# Reshaping an antibody against a phage tail assembly protein

The target is a phage tail assembly protein from Gammaproteobacteria.

Target sequence: MTQENRLPGWLTLDADAALVRLSRPAQCNGVSVDTLTLRAPTVRDIRLAGKVAGDDAEERELQLFASLAQVSRQDLEGLKLSDYQRLQGAYFRLVQDDTDDTFAYASTGEAPGH

Starting antibody Fv, numbered sequentially along each chain: VH: QVQLQESGPGLVKPSETLSLTCTVSGFDLEGSALHWVRQAPGKGLEWLGVILQGFITYYNTPFTSRLTISVDTSKNQFSLKLSSVTAADTAVYYCARSGGKTFDHWGQGTLVTVSS VL: EIVLTQSPDFQSVTPKEKVTITCRASQSATDELHWYQQKPDQSPKLLIKHVSELLSGIPSRFSGSGSGTDFTLTINSLEAEDAATYYCQQIYDTNVTFGQGTKLEIK

Here is the predicted structure of the unmutated complex.
Amino acid sequence: MTQENRLPGWLTLDADAALVRLSRPAQCNGVSVDTLTLRAPTVRDIRLAGKVAGDDAEERELQLFASLAQVSRQDLEGLKLSDYQRLQGAYFRLVQDDTDDTFAYASTGEAPGH
Amino acid sequence: QVQLQESGPGLVKPSETLSLTCTVSGFDLEGSALHWVRQAPGKGLEWLGVILQGFITYYNTPFTSRLTISVDTSKNQFSLKLSSVTAADTAVYYCARSGGKTFDHWGQGTLVTVSS
Amino acid sequence: EIVLTQSPDFQSVTPKEKVTITCRASQSATDELHWYQQKPDQSPKLLIKHVSELLSGIPSRFSGSGSGTDFTLTINSLEAEDAATYYCQQIYDTNVTFGQGTKLEIK
């Protein structure tokens, strides 16, 4: 299996979810947590966040992340800024996995045919 | 088939806002990551920023105070605004789609000159 | 931030020669290193993804290799149409970085 990324120590990632270790405990759903998990978004997740937030890009992100992590937007607003930025980095990686059907399979010296 | 096409004014005055539009077809804006990249004459490629799935934006650090990337799904367009331009912002501007983590489709580019 | 440095900046080449272009990262990079070709007055075109995966329709004379901080693009028997500028690219975290480019011209 090709290693695609060298991940930060605070991140565990696969195709379905990103596990984010926080730099300090946070209150989420009334419980102190050391980690948050973002599940991979569906088209439905994206549309629902857009319906709630409208044209407010910052609010859209908060609504989406709250849904993906199963916490409230207030819980996310209570995070240390650097911990929120960990969620942003996790999301960036989570949504950009290779799914492109135009890519060729290759090893050294080989090319797909025309 | 996927197509991207940049449009906007070719000449912008210093201190004003550079505004470009990328018109897209052949894919859903909501499910794609869309980038702006520029290239000053005779120079290399410089990534400006992305609007990701969910319309989440990230900008290259030098541009965070001046750059806005946005989308209008009803027109199949996404846009770049770069405020307070100088001659250093003269470049060919490309829009591009990323598939996975690679830029698999690019527009043809549009030259923007910043001059009095 | 990862800085990508390519070598050489420029090379004048004869057809049928083997050409090697290197890309060095300022810190250890992953296999998320990609190569683009840009011909004069054209937009960039993806050639190789993930260090060594050649895209469909790209001639087999192109290949890529490397790991860690050192990556290489090779053209095994240069053709006149390969005269272009070549860029490596790294995507890591929320940032995208390009190398400064390597320009190949035909002698």

All structures and outcomes here are computed predictions, and none has been tested in the lab.

## 1. Heavy-chain I56R, light-chain L54F

In the model, heavy-chain I56R with light-chain L54F appears to leave the antibody worse at binding. Heavy-chain I56, in CDR-H2, originally rests against target E61 and Y91, while light-chain L54 has no lasting contact. Arginine might seem a natural partner for that glutamate, but it replaces a compact hydrophobic surface beside the tyrosine. The variant cannot be placed reliably, and the starting design stays.

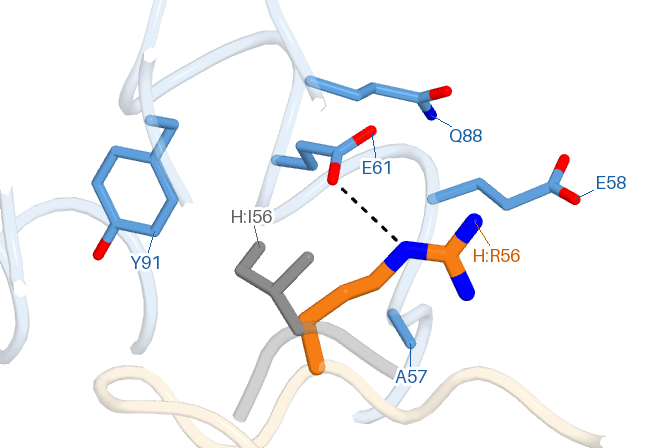
Heavy-chain I56R near target E61 and Y91, with the old side chain gray, the new one orange and target residues blue. The close-ups each come from a single predicted structure, whose polar contacts are dashed; the text counts only contacts that most of the models share.

## 2. Heavy-chain I56K and K101R, light-chain S56F

Heavy-chain I56K and K101R plus light-chain S56F probably bind more loosely than the best design so far, by prediction. Heavy-chain position 56 again receives a positive charge, and K101, which lies against target Q96 from CDR-H3, stays positive. Light-chain S56 has no regular partner. The new pose is uncertain, though losing the isoleucine is a recurring suspect.

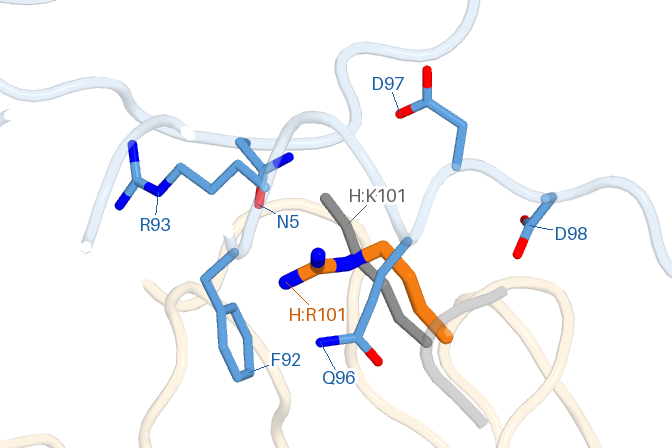
Heavy-chain K101R, overlaid on the earlier pose, near target F92, R93 and Q96.

## 3. Heavy-chain L52M and G54N, light-chain S56F

Heavy-chain L52M and G54N with light-chain S56F are expected to weaken the complex. In CDR-H2, L52 nestles among target Y91, F92, V95 and Q96, while heavy-chain G54 grazes target I46, R60, L64 and Y91. Flexible methionine may fit less snugly, or asparagine may crowd the loop, but there is no dependable structure to check.

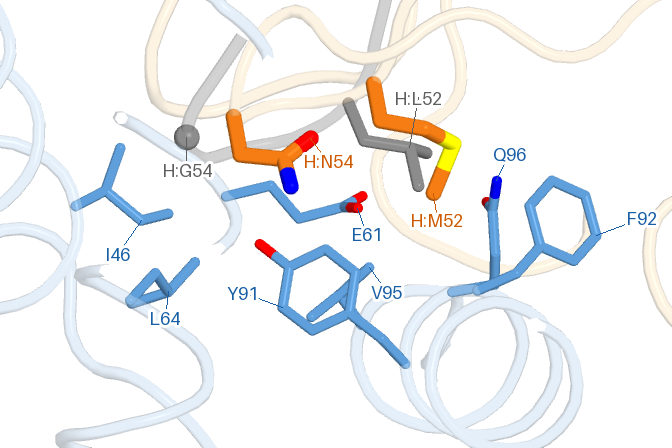
Heavy-chain L52M and G54N beside target L64, Y91, F92 and V95.

## 4. Heavy-chain L52N and T102W, light-chain K49I

With heavy-chain L52N and T102W and light-chain K49I, the modelled interaction is undermined. Of the original residues, only heavy-chain L52 steadily touches the target. The variant's placement is unresolved, but polar asparagine is plausibly a poor match for the hydrophobic patch of target Y91, F92 and V95.

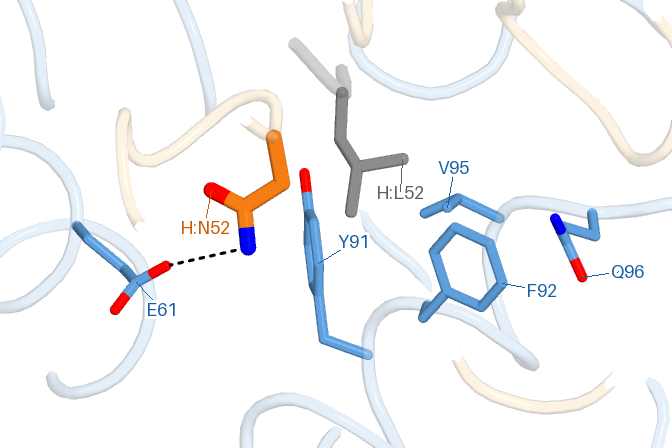
Heavy-chain L52N with target Y91, F92, V95 and Q96.

## 5. Heavy-chain Q53Y, light-chain K49R

For heavy-chain Q53Y with light-chain K49R, the predicted outcome is a loss of affinity. Heavy-chain Q53 hydrogen-bonds through its backbone to target Y91, leans on target V95 and bonds to that valine's backbone. Light-chain K49 is a framework residue without a steady contact. A bulky ring could disturb the glutamine's arrangement, although no clear pose emerges.

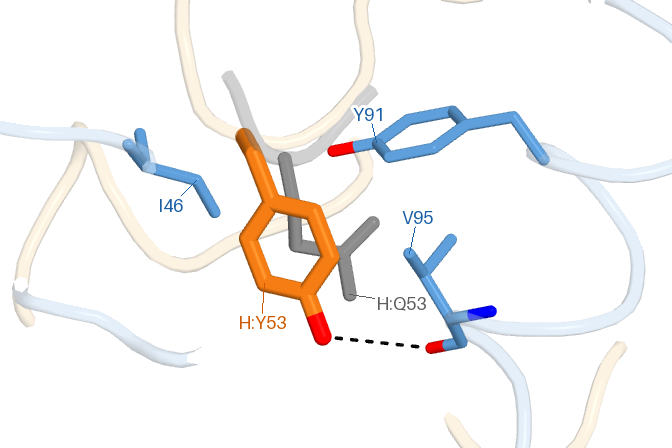
Heavy-chain Q53Y near target I46, Y91 and V95.

## 6. Heavy-chain Y58N, light-chain T94L

After heavy-chain Y58N and light-chain T94L, computed binding decreases. Heavy-chain Y58 covers target Q88 and F92 and hydrogen-bonds to the Q88 backbone. Light-chain T94, in CDR-L3, also meets target F92. Shrinking one neighbor of that ring while enlarging another may spoil the fit, but the new contacts are too uncertain to read.

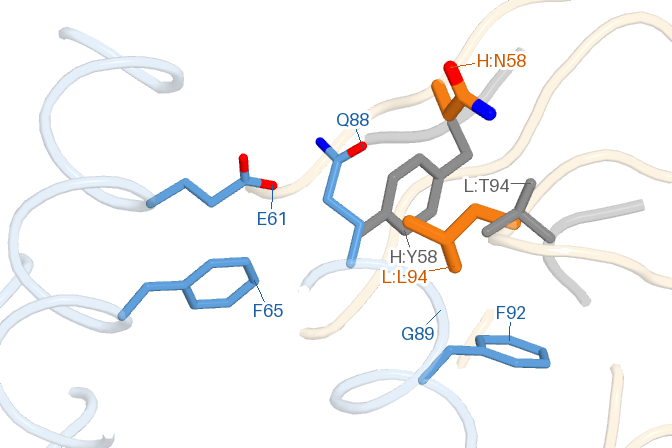
Light-chain T94L and heavy-chain Y58N around target Q88, G89 and F92.

## 7. Heavy-chain G99R, light-chain T94P

In the model, heavy-chain G99R with light-chain T94P appears to make a better binder. Light-chain P94 keeps the contact with target F92, and heavy-chain R99 brushes target D100, where glycine had no steady partner. The pose shifts: light-chain Y92 gains target L7, while heavy-chain F55 leaves target R60 and heavy-chain Y58 loses its hydrogen bond.

Proline sits well against aromatic rings and may stiffen CDR-L3, though either mutation could be responsible. Both carry forward.

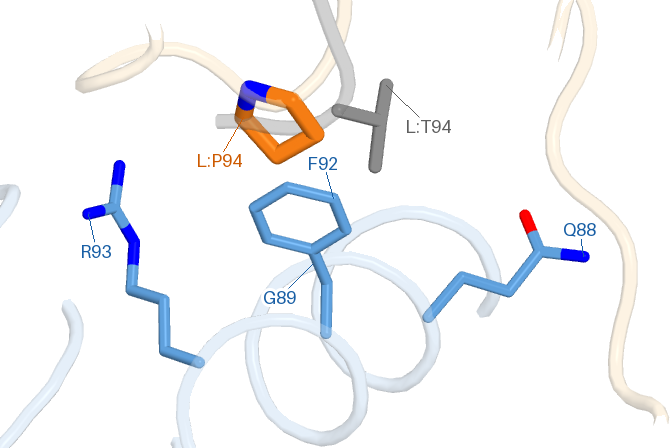
Light-chain T94P beside target G89, F92 and R93.

## 8. Heavy-chain G54A and S98G

Heavy-chain G54A and S98G are predicted to bind far more loosely than the best design so far. Both original residues make only glancing contact, G54 with target I46, R60 and Y91, and S98 with target Q96. Those contacts do not explain so large a drop, and the variant has no trustworthy pose. Removing and adding glycine could alter the loops' shapes.

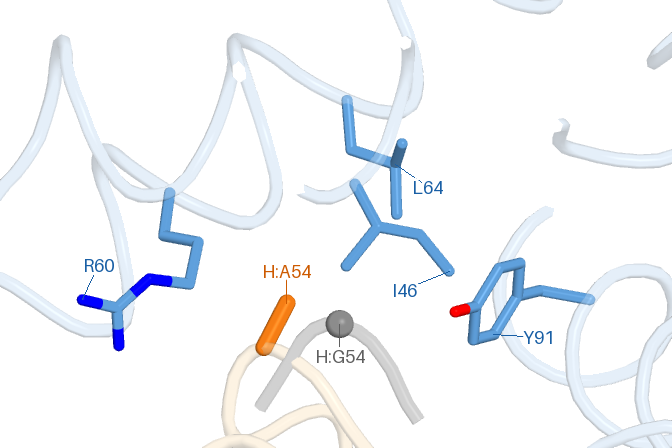
Heavy-chain G54A near target I46, R60, L64 and Y91.

## 9. Light-chain S52N, I91Y and Y92L

Light-chain S52N, I91Y and Y92L are expected to weaken the complex greatly. S52 has no stable contact, but I91 presses on target F92. Light-chain Y92 lies along target R6 and L7, hydrogen-bonds to the R6 backbone and uses its own backbone to bond to target R93. The new geometry is unclear; swapping aromatic and aliphatic shapes may disrupt this bridge between the target's loop and helix.

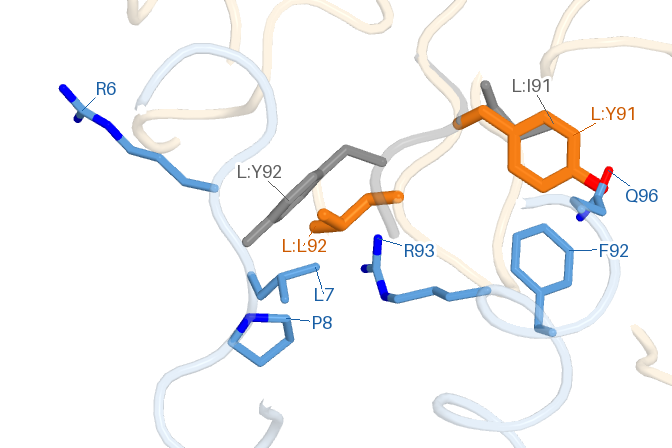
Light-chain I91Y and Y92L, overlaid on the earlier pose, with target R6, L7, F92 and R93.

## 10. Heavy-chain E30L and R99Y

With heavy-chain E30L and R99Y, the predicted interaction is badly undermined. E30, in CDR-H1, only skims target V43 and R47, as heavy-chain R99 does target D100. Each mutation removes a charge near an opposite one, so longer-range attraction may matter. Without a reliable pose, that remains a guess.

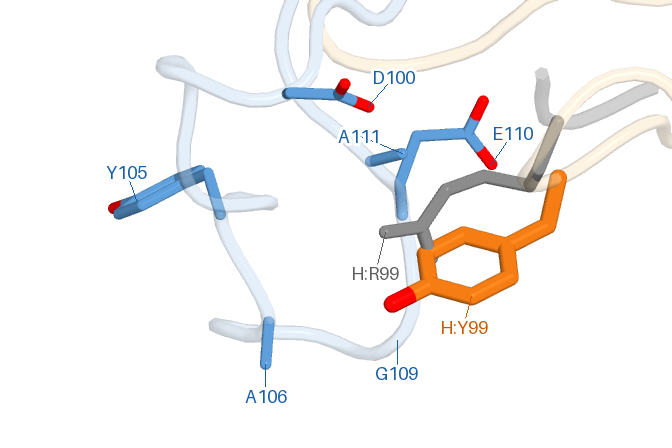
Heavy-chain R99Y with target D100, Y105 and E110.

## 11. Heavy-chain D28S, Q53P and G100K

For heavy-chain D28S, Q53P and G100K, the prediction is a gain of affinity. P53 retains the backbone hydrogen bond to target Y91 and the contact with target V95. Heavy-chain K100 forms a backbone-to-backbone hydrogen bond with target Q96, which glycine only grazed, and heavy-chain S28 just reaches target F103.

As the pose moves, heavy-chain A33 meets target Q96, heavy-chain Y58 recovers its bond to target Q88, and light-chain Y92 leaves target L7. A better hold around Q96 may explain the gain. All three mutations are kept.

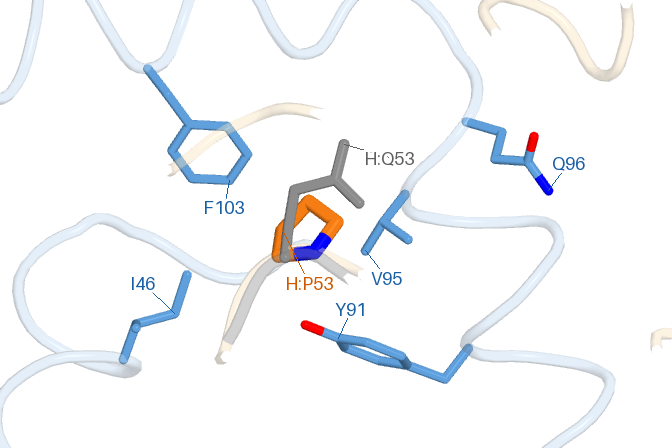
Heavy-chain Q53P beside target Y91, V95 and Q96.

## 12. Heavy-chain L52F, light-chain T30S

After heavy-chain L52F and light-chain T30S, computed binding falls sharply. The leucine fits against target Y91, F92 and V95, and the threonine, in CDR-L1, against target N5 and R6. No convincing pose is found. Phenylalanine may be too large despite being hydrophobic, or serine may lack a useful methyl group.

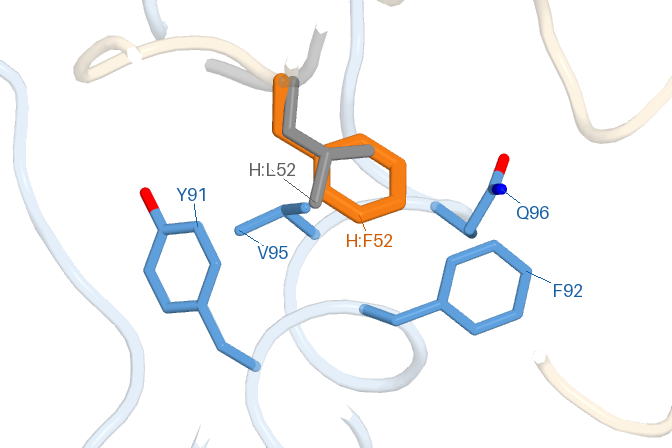
Heavy-chain L52F among target Y91, F92 and V95.

## 13. Heavy-chain S28V and S98L

In the model, heavy-chain S28V and S98L appear to leave the antibody far worse at binding. S98 hydrogen-bonds to target Q96 in the best design so far; leucine's side chain cannot, and hardly reaches it. Heavy-chain V28 loses the faint touch on target F103.

The shifted pose gives light-chain D93 contact with target F92 and a salt bridge to target R93. It also separates heavy-chain A33 from target Q96, heavy-chain I56 from target L64 and light-chain Y92 from target P8. The new salt bridge apparently cannot compensate.

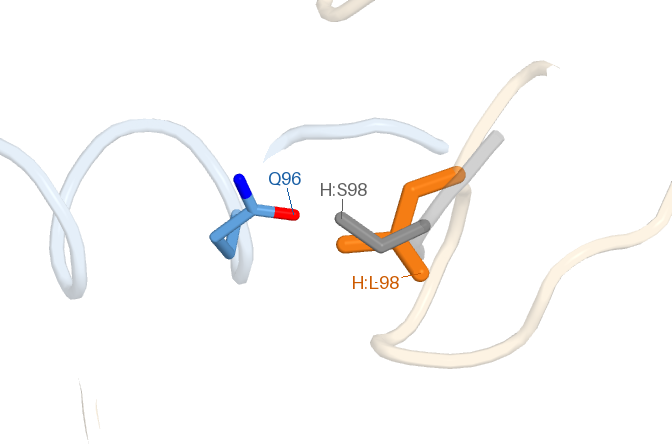
Heavy-chain S98L next to target Q96.

## 14. Heavy-chain Y58R, light-chain D31K

Heavy-chain Y58R with light-chain D31K is modelled as probably tighter than the best design so far, and both carry forward. Locally, this is puzzling. Heavy-chain R58 gives up tyrosine's hydrogen bond and only brushes target Q88, G89 and F92. Light-chain K31 still touches target R6 but loses aspartate's salt bridge.

The benefit may arise elsewhere: light-chain H50 gains a hydrogen bond to target R6, and light-chain Y92 returns to target L7.

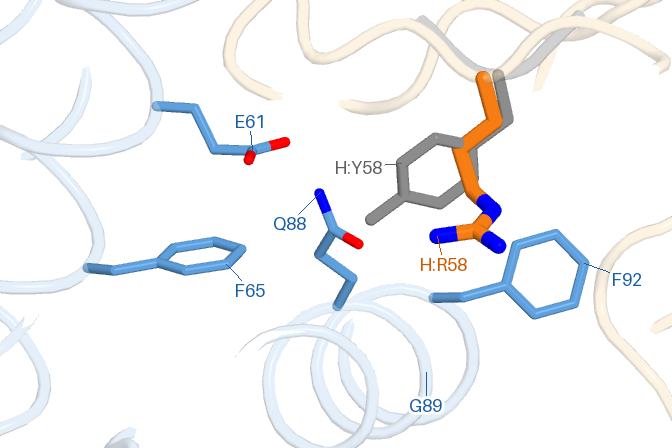
Heavy-chain Y58R near target Q88, G89 and F92.

## 15. Heavy-chain K101L, light-chain T30L and E32L

Heavy-chain K101L with light-chain T30L and E32L is expected to strengthen the complex greatly. Heavy-chain K101 touched target Q96 but held a positive charge near target R93. Leucine removes that likely repulsion and settles against target F92, R93 and Q96.

Light-chain L30 spreads across target N5, R6 and L7, where threonine met only R6. Light-chain L32 stays against that arginine without glutamate's salt bridge, and light-chain E53 supplies one in the shifted pose. Broader packing and better charge placement may both contribute. All three leucines are kept.

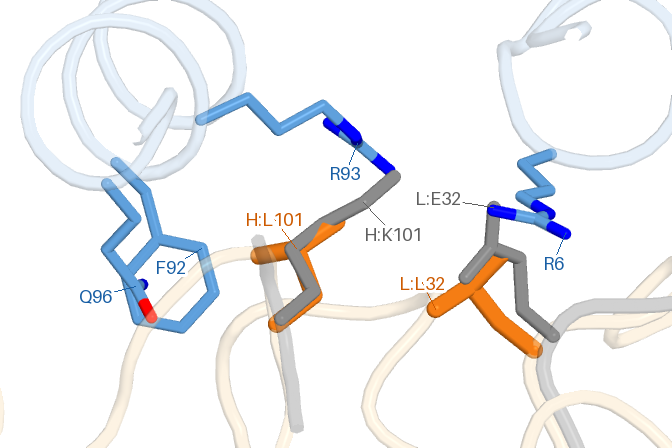
Heavy-chain K101L and light-chain E32L with target R6, F92, R93 and Q96.

## 16. Heavy-chain A33Q and R99Y

With heavy-chain A33Q and R99Y, the modelled interaction is severely undermined. Where alanine simply touched target Q96, glutamine contacts and hydrogen-bonds to both Q96 and the target V95 backbone. Tyrosine lies on target D97, replacing arginine's glancing contact with target Q96 and D98.

However, heavy-chain K100 loses its backbone bond to target Q96, and heavy-chain L101 leaves target R93. Those CDR-H3 contacts may be worth more than the new ones.

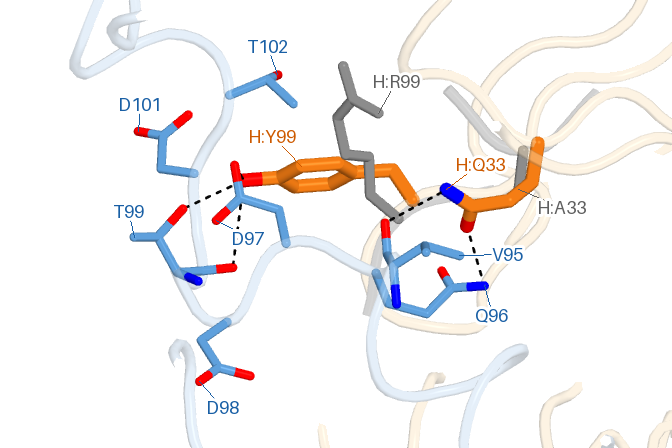
Heavy-chain A33Q and R99Y near target V95, Q96, D97 and D98.

## 17. Heavy-chain L52Y and R58T, light-chain K31I

For heavy-chain L52Y and R58T with light-chain K31I, the predicted outcome is a large loss of affinity. Heavy-chain L52 occupies the patch of target Y91, F92 and V95, while heavy-chain R58 scarcely meets target Q88. Light-chain K31 touches target N5 and bonds to it backbone to backbone. The pose becomes uncertain, with an oversized ring at heavy-chain position 52 one possible cause.

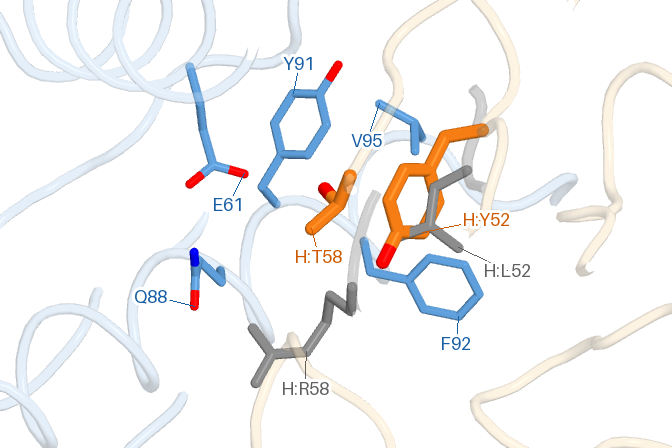
Heavy-chain L52Y and R58T with target Q88, Y91, F92 and V95.

## 18. Heavy-chain I56Y and R97G, light-chain K31L

After heavy-chain I56Y and R97G and light-chain K31L, computed binding drops steeply. In a shifted pose, heavy-chain Y56 stays against target E61 and Y91 and adds a hydrogen bond to E61, but loses target L64. Light-chain L31 touches target N5 without the backbone bond. Heavy-chain position 97 has no steady contact before or after, though glycine could loosen CDR-H3.

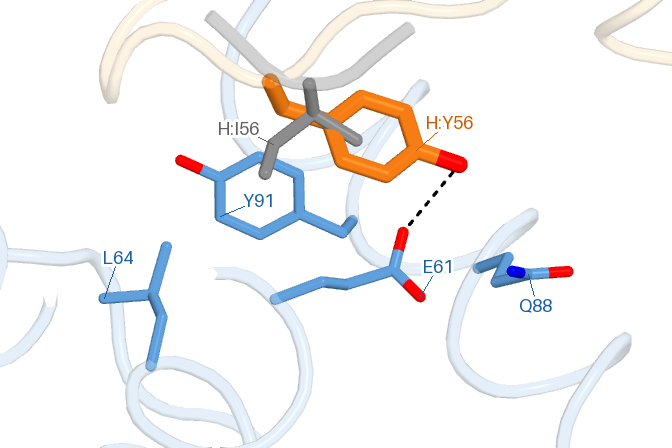
Heavy-chain I56Y beside target E61, L64 and Y91.

## The final design

Variant 15 is the best overall, predicted to bind far better than the start and with a confidently modelled interface. It carries heavy-chain D28S, Q53P, Y58R, G99R, G100K and K101L, and light-chain T30L, D31K, E32L and T94P.

Final sequence: VH: QVQLQESGPGLVKPSETLSLTCTVSGFSLEGSALHWVRQAPGKGLEWLGVILPGFITRYNTPFTSRLTISVDTSKNQFSLKLSSVTAADTAVYYCARSRKLTFDHWGQGTLVTVSS VL: EIVLTQSPDFQSVTPKEKVTITCRASQSALKLLHWYQQKPDQSPKLLIKHVSELLSGIPSRFSGSGSGTDFTLTINSLEAEDAATYYCQQIYDPNVTFGQGTKLEIK

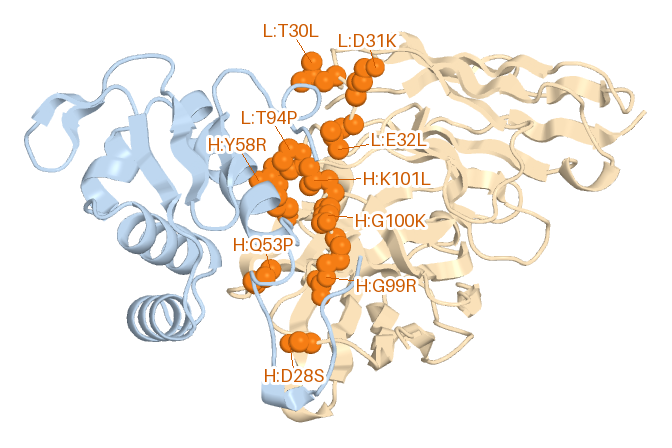
The final complex, with the target pale blue, the antibody pale orange and side chains that differ from the start as orange spheres.

## What this target wants

Every variant combines mutations, so preferences at single positions are inferences.

On the target helix bearing Y91, F92 and V95, the predictions favor compact hydrophobic side chains: heavy-chain L52, P53, I56 and L101, and light-chain I91 and P94. Around target Q96, they favor small heavy-chain A33, the hydroxyl of heavy-chain S98 and a backbone hydrogen bond from heavy-chain K100.

Along the target loop from N5 to P8, they favor light-chain leucines at 30 and 32, a backbone bond from K31 and aromatic contacts from H50 and Y92, with light-chain E53 balancing the charge of target R6.

The predictions discourage replacing heavy-chain L52, G54, I56 or S98, putting tyrosine at heavy-chain 99, or keeping a positive charge at heavy-chain 101 beside target R93. They also disfavor new hydrogen bonds or salt bridges that come at the cost of established packing and backbone contacts.